# Substitutions in an antibody Fv against an MTH865-like family protein

This site on an MTH865-like family protein mixes acidic side chains with prolines, aromatic rings and exposed loop backbone. A binder has to cover the nonpolar parts while compensating the carboxylates for any water it displaces. All complexes here are modelled, and all outcomes are predicted from those models rather than measured.

Target: MSTEAELREEFITAFEDAEYPVTGQMDLVPALPKGPRTKFEAGGVSFSVMELASKLGSHADFPYEDVESLVDDIMDALREEDEI

Starting Fv: VH: QVQLVQSGAEVKKPGSSVKVSCKASGGSFNKGIISWVRQAPGQGLEYLGWIKPKRGTTKYNEKFKGRVTITADKSTSTAYMELSSLRSEDTAVYYCARDSFGLGSVELPAYWGQGTMVTVSS VL: DVVMTQSPLSLPVTLGQPASISCRSSQSLLTKNGNIFLYWFQQRPGQSPRRLIYKGSNRASGVPDRFSGSGSGTDFTLKISRVEAEDVGVYYCMQLKKHPYTFGQGTKLEIK

In silico complex, binder last:
Amino acid sequence: MSTEAELREEFITAFEDAEYPVTGQMDLVPALPKGPRTKFEAGGVSFSVMELASKLGSHADFPYEDVESLVDDIMDALREEDEI
Amino acid sequence: QVQLVQSGAEVKKPGSSVKVSCKASGGSFNKGIISWVRQAPGQGLEYLGWIKPKRGTTKYNEKFKGRVTITADKSTSTAYMELSSLRSEDTAVYYCARDSFGLGSVELPAYWGQGTMVTVSS
Amino acid sequence: DVVMTQSPLSLPVTLGQPASISCRSSQSLLTKNGNIFLYWFQQRPGQSPRRLIYKGSNRASGVPDRFSGSGSGTDFTLKISRVEAEDVGVYYCMQLKKHPYTFGQGTKLEIK
Repeated sequence: MSTEAELREEFITAFEDAEYPVTGQMDLVPALPKGPRTKFEAGGVSFSVMELASKLGSHADFPYEDVESLVDDIMDALREEDEI
Repeated sequence: QVQLVQSGAEVKKPGSSVKVSCKASGGSFNKGIISWVRQAPGQGLEYLGWIKPKRGTTKYNEKFKGRVTITADKSTSTAYMELSSLRSEDTAVYYCARDSFGLGSVELPAYWGQGTMVTVSS
Repeated sequence: DVVMTQSPLSLPVTLGQPASISCRSSQSLLTKNGNIFLYWFQQRPGQSPRRLIYKGSNRASGVPDRFSGSGSGTDFTLKISRVEAEDVGVYYCMQLKKHPYTFGQGTKLEIK
């Protein structure tokens, strides 16, 4: 499984318990296993929730009706910022 | 301030197609959702689908699956709704509507176009 | 599909008197986060709809404070505390929790 595939699975697992539709970043925080301190790691790449919020704030395109569409945007934003 | 200006009224024959435009101004076109809603004369509102212009992602009401296509042109800040295989019951005013711009929160649908009357008659 | 049912469908009101419109959904519109995906729109004669209430009870910008929304779960109410002439029109509830998004049938408010 590639680094991107592993990271995508981590994001899906973390955000699948959020209450959809998600209309803003504040709707996501209750789903996170360690809240704002949650980290995502794969293949030597690591992101905290604060790094994601900082890097991806301008890329967010709410609302999100399911976890797959949310994670697709997260992955695309990380590629656009050259983080993966 | 967000403004949505739609194309003019159309008269169509059964079996043809119509494409309604919705030009957005006064906000970021590439954020959020543009939705399409119709209203038959003297009737209530009916949801057709939406597009997120940023990536072109769409979602449709299954009632219209196969007949409705929603697109967006980022270079002109214009969304389009095309309805094919027209019937007389498709006679309606067609509206585009856009979410309000929020700082991480989107309140839908907040702004509506003026509407486009589409009349389907033989 | 989530079915939205409004009552009454026709509402004649005397100027200055209160009005109340009911909307019932076939499924709960409340999430665990406390969000209520129920919206109210007003359509004046010959005009496009405009948003009155978002997320159950929040008045949209520019909407007079005589309009209020309440309810939770499956039962919702729009109230106008004192009806004015410009309030004539059709009122719709709409749910945005589950696709496809759906509207109530509309309630036509008239001055008698």

Numbering is sequential along each chain. Binder residues are marked heavy or light, and unmarked residues belong to the target. The parent is the best design so far.

## Heavy Gly32→Met, Lys52→Trp and Lys59→Ile

The calculation strongly disfavors this mutant. In the parent, the backbone of heavy Gly32 in CDR-H1 hydrogen-bonds to Asp61. In CDR-H2, heavy Lys52 bonds to the backbone of Asp61 and Pro63, and heavy Lys59 forms a salt bridge with Glu65. The mutant cannot be placed reliably, but nonpolar bulk probably suits these polar partners poorly.

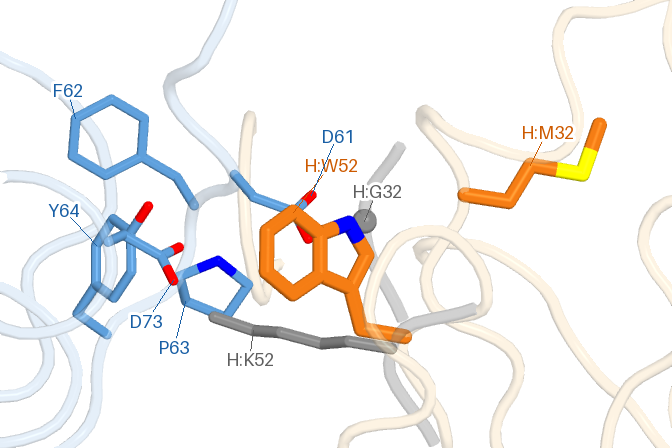
Heavy Lys52→Trp and Gly32→Met are laid onto the parent's pose near target Asp61 and Pro63, with old side chains gray, new ones orange and target residues blue. These views use one predicted model apiece and draw its polar contacts as dashes; the description keeps to bonds found in a majority of the models.

## Heavy Val106→Asn and light Asn35→Glu

This pair underperforms in silico. Heavy Val106 in CDR-H3 rests against Phe62 and Pro63, while light Asn35 in CDR-L1 hydrogen-bonds to Asp27. The new geometry is uncertain, though an amide on a nonpolar patch and a carboxylate beside Asp27 are both plausible costs.

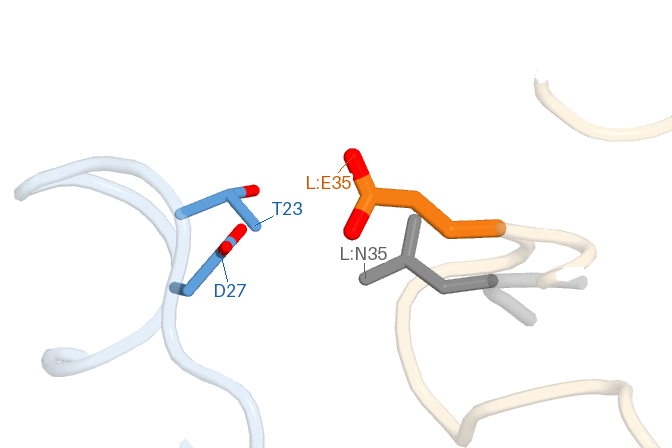
Light Asn35→Glu is shown with target Thr23 and Asp27.

## Heavy Ser105→Asp, light Leu96→Val and light Lys97→Ser

The prediction is essentially unchanged, so the parent stays. Heavy Ser105 grazes Thr23 and Gly24, and the aspartate finds no lasting partner. Both CDR-L3 positions only brush Pro21 before and after, suggesting there is little to lose.

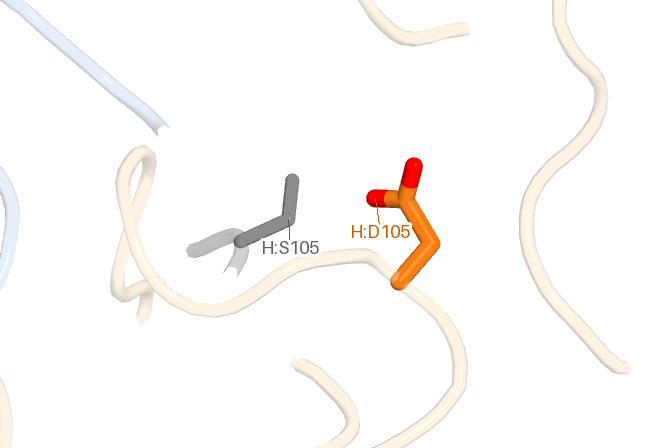
Heavy Ser105→Asp is shown with the parent laid onto the new pose and no target residue near enough to draw.

## Heavy Gly104→Ser, light Asn33→Thr and light Lys55→Arg

This mutant ties by the score and is not kept. Heavy Ser104 loses glycine's backbone bond to Gly24, and light Thr33 trades a bond to the Asp27 backbone for contact with Pro30. In CDR-L2, light Arg55 preserves the hydrogen bond to Thr23. Gains and losses may cancel.

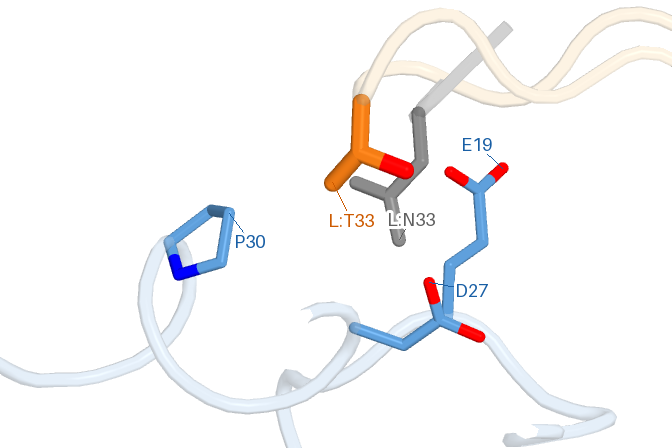
Light Asn33→Thr appears with target Glu19, Asp27 and Pro30.

## Heavy Lys31→Phe, Gly32→Arg and Val106→Leu

The trio comes out far behind in the prediction. Heavy Lys31 only skims Ser58 and Asp61, whereas heavy Gly32 bonds to Asp61 and heavy Val106 covers Phe62 and Pro63. No dependable arrangement emerges for the mutant. Both large replacements of heavy Gly32 accompany steep losses, hinting at limited room there.

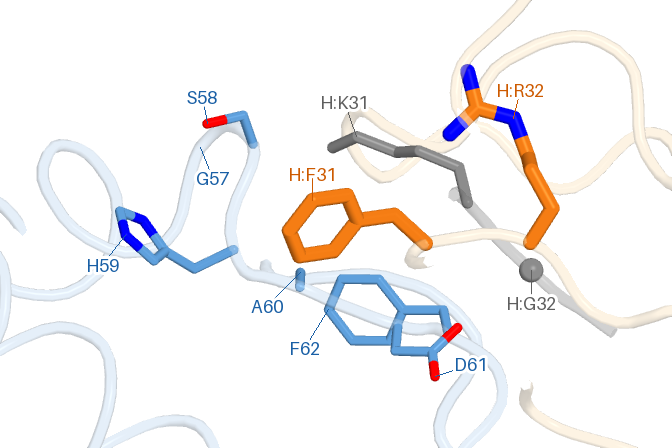
Heavy Lys31→Phe and Gly32→Arg are shown with target Gly57 through Phe62.

## Heavy Ser105→Gly, heavy Pro109→Ala and light Lys97→Arg

This mutant outperforms in silico and becomes the parent. Where light Lys97 merely brushes Pro21, arginine forms a salt bridge with Glu19, perhaps because its broad guanidinium group reaches farther. Heavy Gly105 still grazes Thr23 and Gly24, and heavy position 109 still has no stable partner. The bridge is the most visible explanation, but altered CDR-H3 flexibility could contribute.

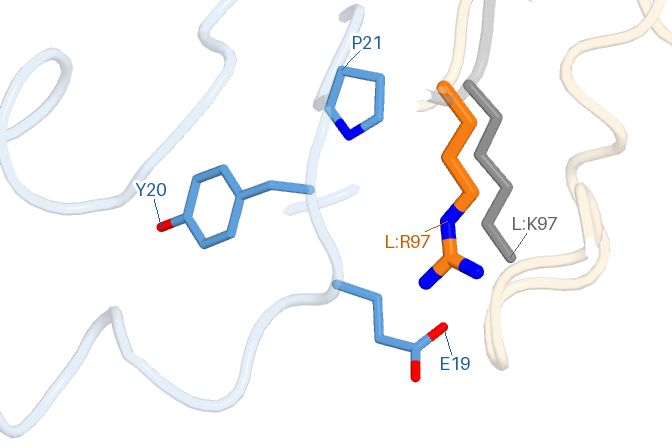
Light Lys97→Arg appears with target Glu19, Tyr20 and Pro21.

## Heavy Ile33→Met and light Ile36→Thr

The calculation has no clear preference, and the parent stays. Methionine at heavy position 33 lies against Pro63 as isoleucine does, conserving a nonpolar contact. Neither residue at light position 36 engages the target consistently.

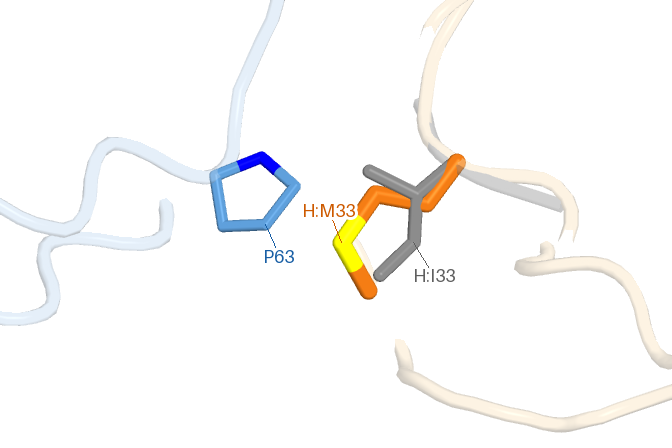
Heavy Ile33→Met is shown with target Pro63.

## Heavy Phe101→Glu, light Thr31→Asp and light Ile36→Thr

This combination is inferior by the score. Of these positions, only light 31 meets the target consistently. Aspartate keeps threonine's contact with Glu19 but probably adds repulsion. Elsewhere, heavy Trp50 loses its hydrogen bond to Glu65, and heavy Leu108 leaves Pro63.

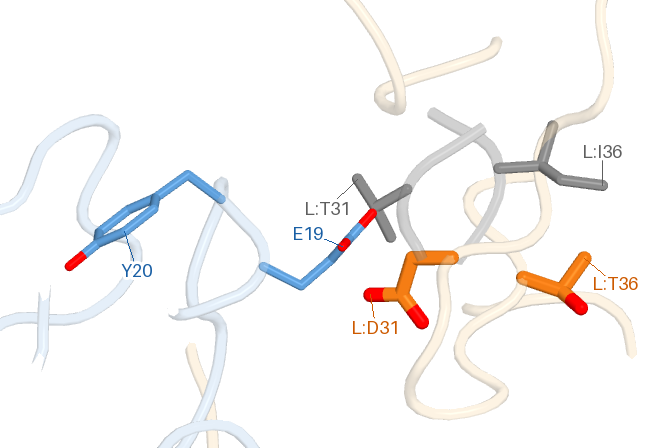
Light Thr31→Asp and Ile36→Thr appear with target Glu19 and Tyr20.

## Light Lys32→Asn, His99→Lys and Tyr101→Lys

The mutant underperforms by a wide margin in silico. Locally it looks reasonable: light Asn32 keeps contact with Glu19, light Lys99 presses closer to Glu65, and light Lys101 replaces tyrosine's hydrogen bond to Glu65 with a salt bridge. However, heavy Lys59 loses its own bridge to Glu65. The new lysines may compete for a carboxylate that is already well served.

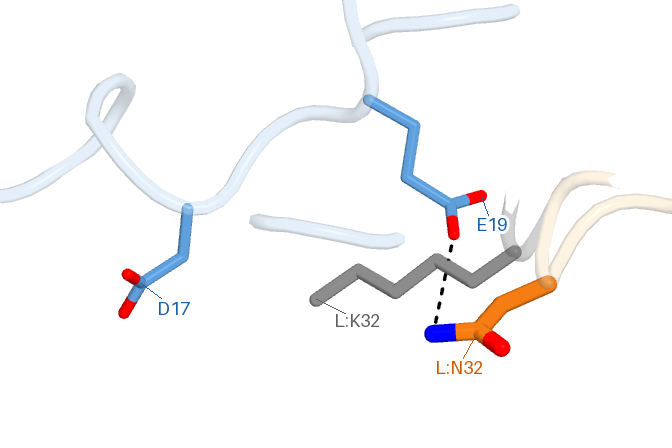
Light Lys32→Asn is shown with target Asp17 and Glu19.

## Light Asn33→His, Lys55→Tyr and His99→Tyr

These substitutions are heavily disfavored by the calculation. In the parent, light Asn33 bonds to the Asp27 backbone, light Lys55 bonds to Thr23, and light His99 skims Glu65. The new rings may fit these polar contacts poorly, but the mutant's placement is too uncertain to tell.

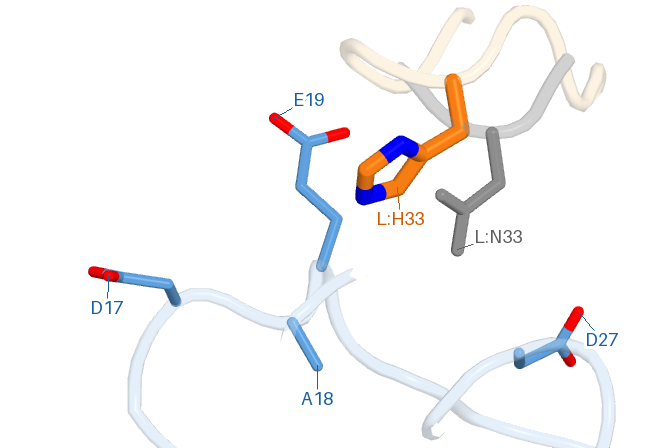
Light Asn33→His is laid onto the parent's pose near target Glu19 and Asp27.

## Heavy Ser100→Ala and light Thr31→Asp

The pair comes out behind in the prediction. Heavy position 100 has no regular target contact in either form. Light Asp31 stays against Glu19 and also lies near Asp27, whose backbone bond to light Asn33 disappears. A second loss with this aspartate strengthens the case for charge repulsion.

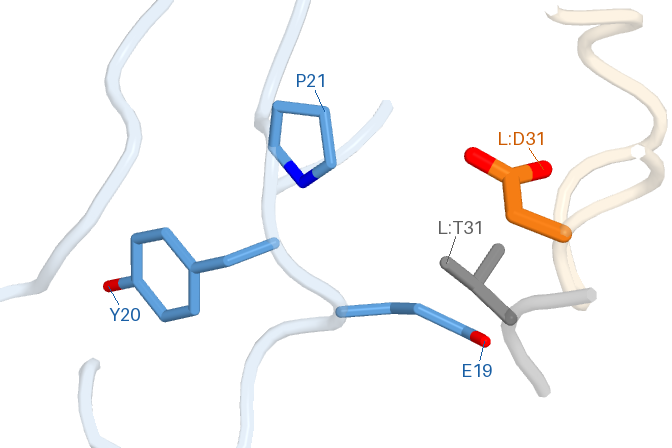
Light Thr31→Asp appears with target Glu19, Tyr20 and Pro21.

## Heavy Ile33→Phe, heavy Arg55→Tyr and light Asn35→Asp

By the score, this mutant is inferior. Heavy Phe33 keeps the Pro63 contact and adds Glu65, but tyrosine gives up the salt bridge from heavy Arg55 to helical Asp73. Light Asp35 puts a like charge beside Asp27 in place of a hydrogen bond. The electrostatic costs probably outweigh any gain in packing.

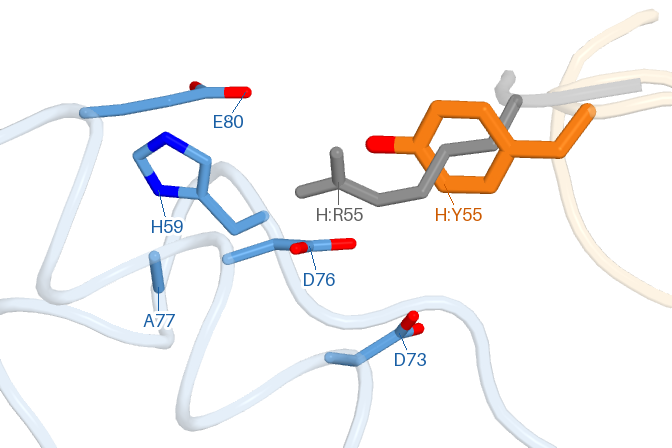
Heavy Arg55→Tyr is shown with target Asp73, Asp76 and Glu80.

## Heavy Arg55→Lys, heavy Lys59→Asn and light Phe37→Asp

The calculation disfavors this set. Heavy Lys55 retains the Asp73 bridge and adds one to Asp76, so the likelier costs lie elsewhere. Heavy Asn59 cannot form an ion pair with Glu65, and light Asp37 only grazes Pro21, whereas phenylalanine covers both Pro21 and Thr23.

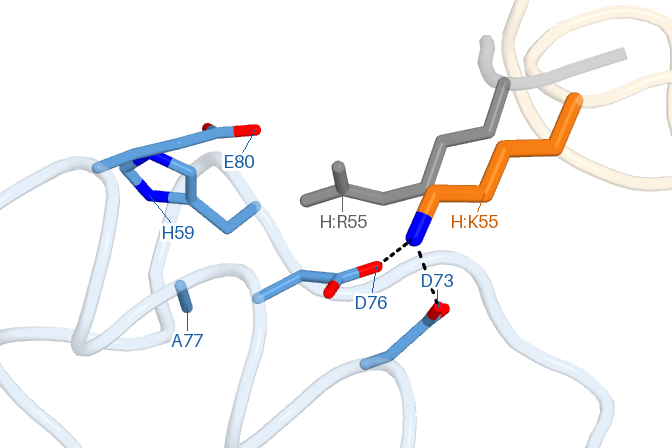
Heavy Arg55→Lys appears with target His59, Asp73 and Asp76.

## Heavy Ile33→Met and Phe101→Glu

This pair comes out ahead in the prediction and is carried forward. Heavy Met33 keeps the Pro63 contact, and heavy Glu101, like the phenylalanine, has no stable target partner. Meanwhile, heavy Arg55 gains a bridge to Asp61 and a bond to the His59 backbone, while heavy Gly32 releases Asp61.

Each substitution has appeared without a net benefit in other company, and their own contacts do not explain the gain. An indirect adjustment of the loops is possible.

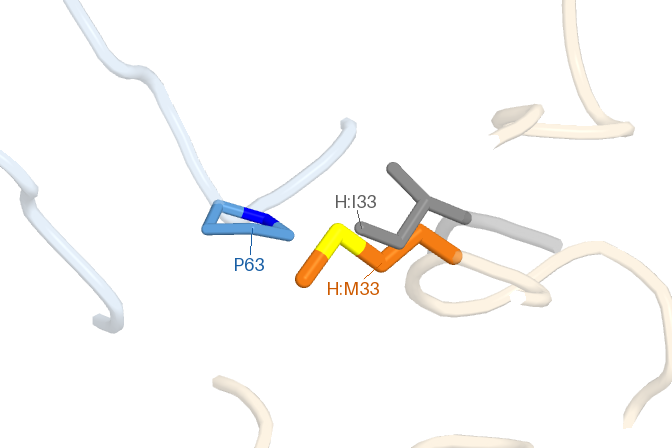
Heavy Ile33→Met appears beside target Pro63.

## Heavy Val106→Trp and light Asn35→Lys

The mutant is far inferior by the score. Heavy Trp106 keeps valine's contacts with Thr23 and Phe62 and adds Pro63, while light Lys35 turns the Asp27 hydrogen bond into a salt bridge. Yet heavy Gly104 loses its backbone bond to Gln25, heavy Leu108 leaves Thr23, and heavy Arg55 loses its Asp61 bridge. The larger side chains may push their neighbors out of position.

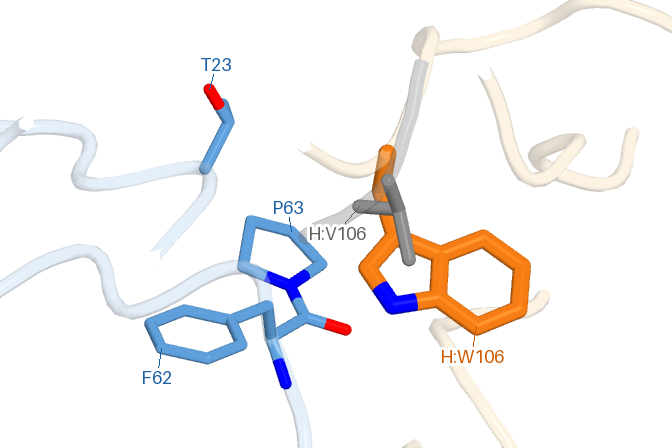
Heavy Val106→Trp is shown with target Thr23, Phe62 and Pro63.

## Light Phe37→Leu and Arg97→Leu

In silico, this pair underperforms sharply. Light Leu37 keeps Pro21 but lacks the ring's contact with Thr23, and light Leu97 exchanges the Glu19 bridge for a glancing contact with Pro21. Both changes plausibly loosen the modelled hold on this loop.

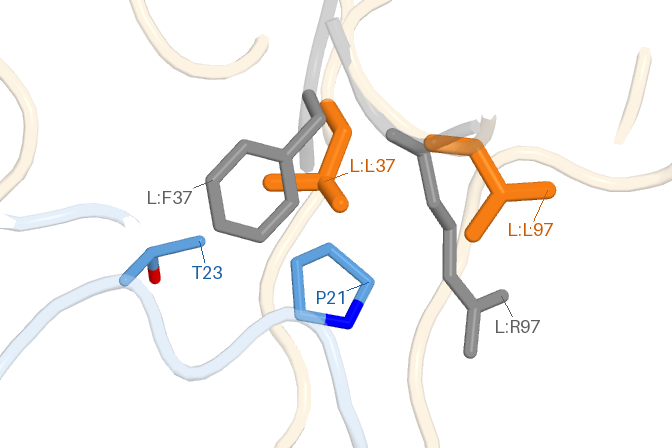
Light Phe37→Leu and Arg97→Leu appear with target Pro21 and Thr23, with the parent laid onto the new pose.

## The resulting design and the target's preferences

The best design carries heavy Ile33→Met, Phe101→Glu, Ser105→Gly and Pro109→Ala, plus light Lys97→Arg. It comes out far ahead of the start in the prediction, with a moderately confident interface.

Final Fv: VH: QVQLVQSGAEVKKPGSSVKVSCKASGGSFNKGMISWVRQAPGQGLEYLGWIKPKRGTTKYNEKFKGRVTITADKSTSTAYMELSSLRSEDTAVYYCARDSEGLGGVELAAYWGQGTMVTVSS VL: DVVMTQSPLSLPVTLGQPASISCRSSQSLLTKNGNIFLYWFQQRPGQSPRRLIYKGSNRASGVPDRFSGSGSGTDFTLKISRVEAEDVGVYYCMQLRKHPYTFGQGTKLEIK

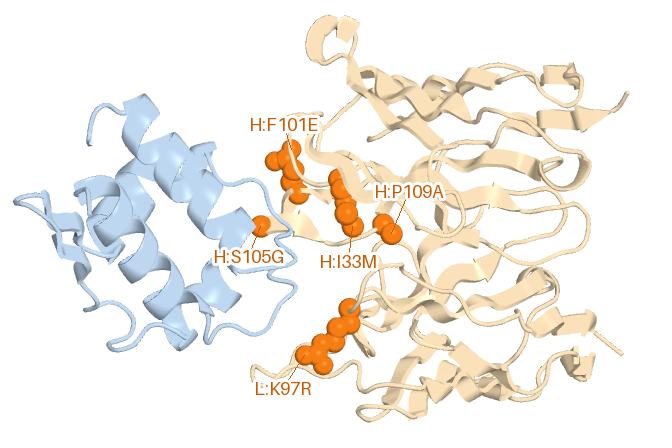
The final complex shows the target in pale blue and the binder in pale orange, with side chains that differ from the start as orange spheres.

Because every mutant combines substitutions, preferences at single positions remain inferences. The predictions favor well-placed cations: light Arg97 at Glu19, heavy Lys59 at Glu65, heavy Arg55 at Asp61 and Asp73, and heavy Lys52 at the backbone of Asp61 and Pro63. They favor keeping neutral hydrogen-bonding groups alongside, with light Asn35 at Asp27 and heavy Trp50 and light Tyr101 at Glu65.

For nonpolar contacts, they favor aromatic light Phe37 over Pro21 and Thr23, compact heavy Val106 against Phe62, and heavy Met33 and Leu108 against Pro63. They disfavor designs with acids at light positions 31, 35 or 37, or extra bulk at heavy positions 32 or 106. Even on this acidic surface, they disfavor added lysines when the new salt bridges come with the loss of established contacts.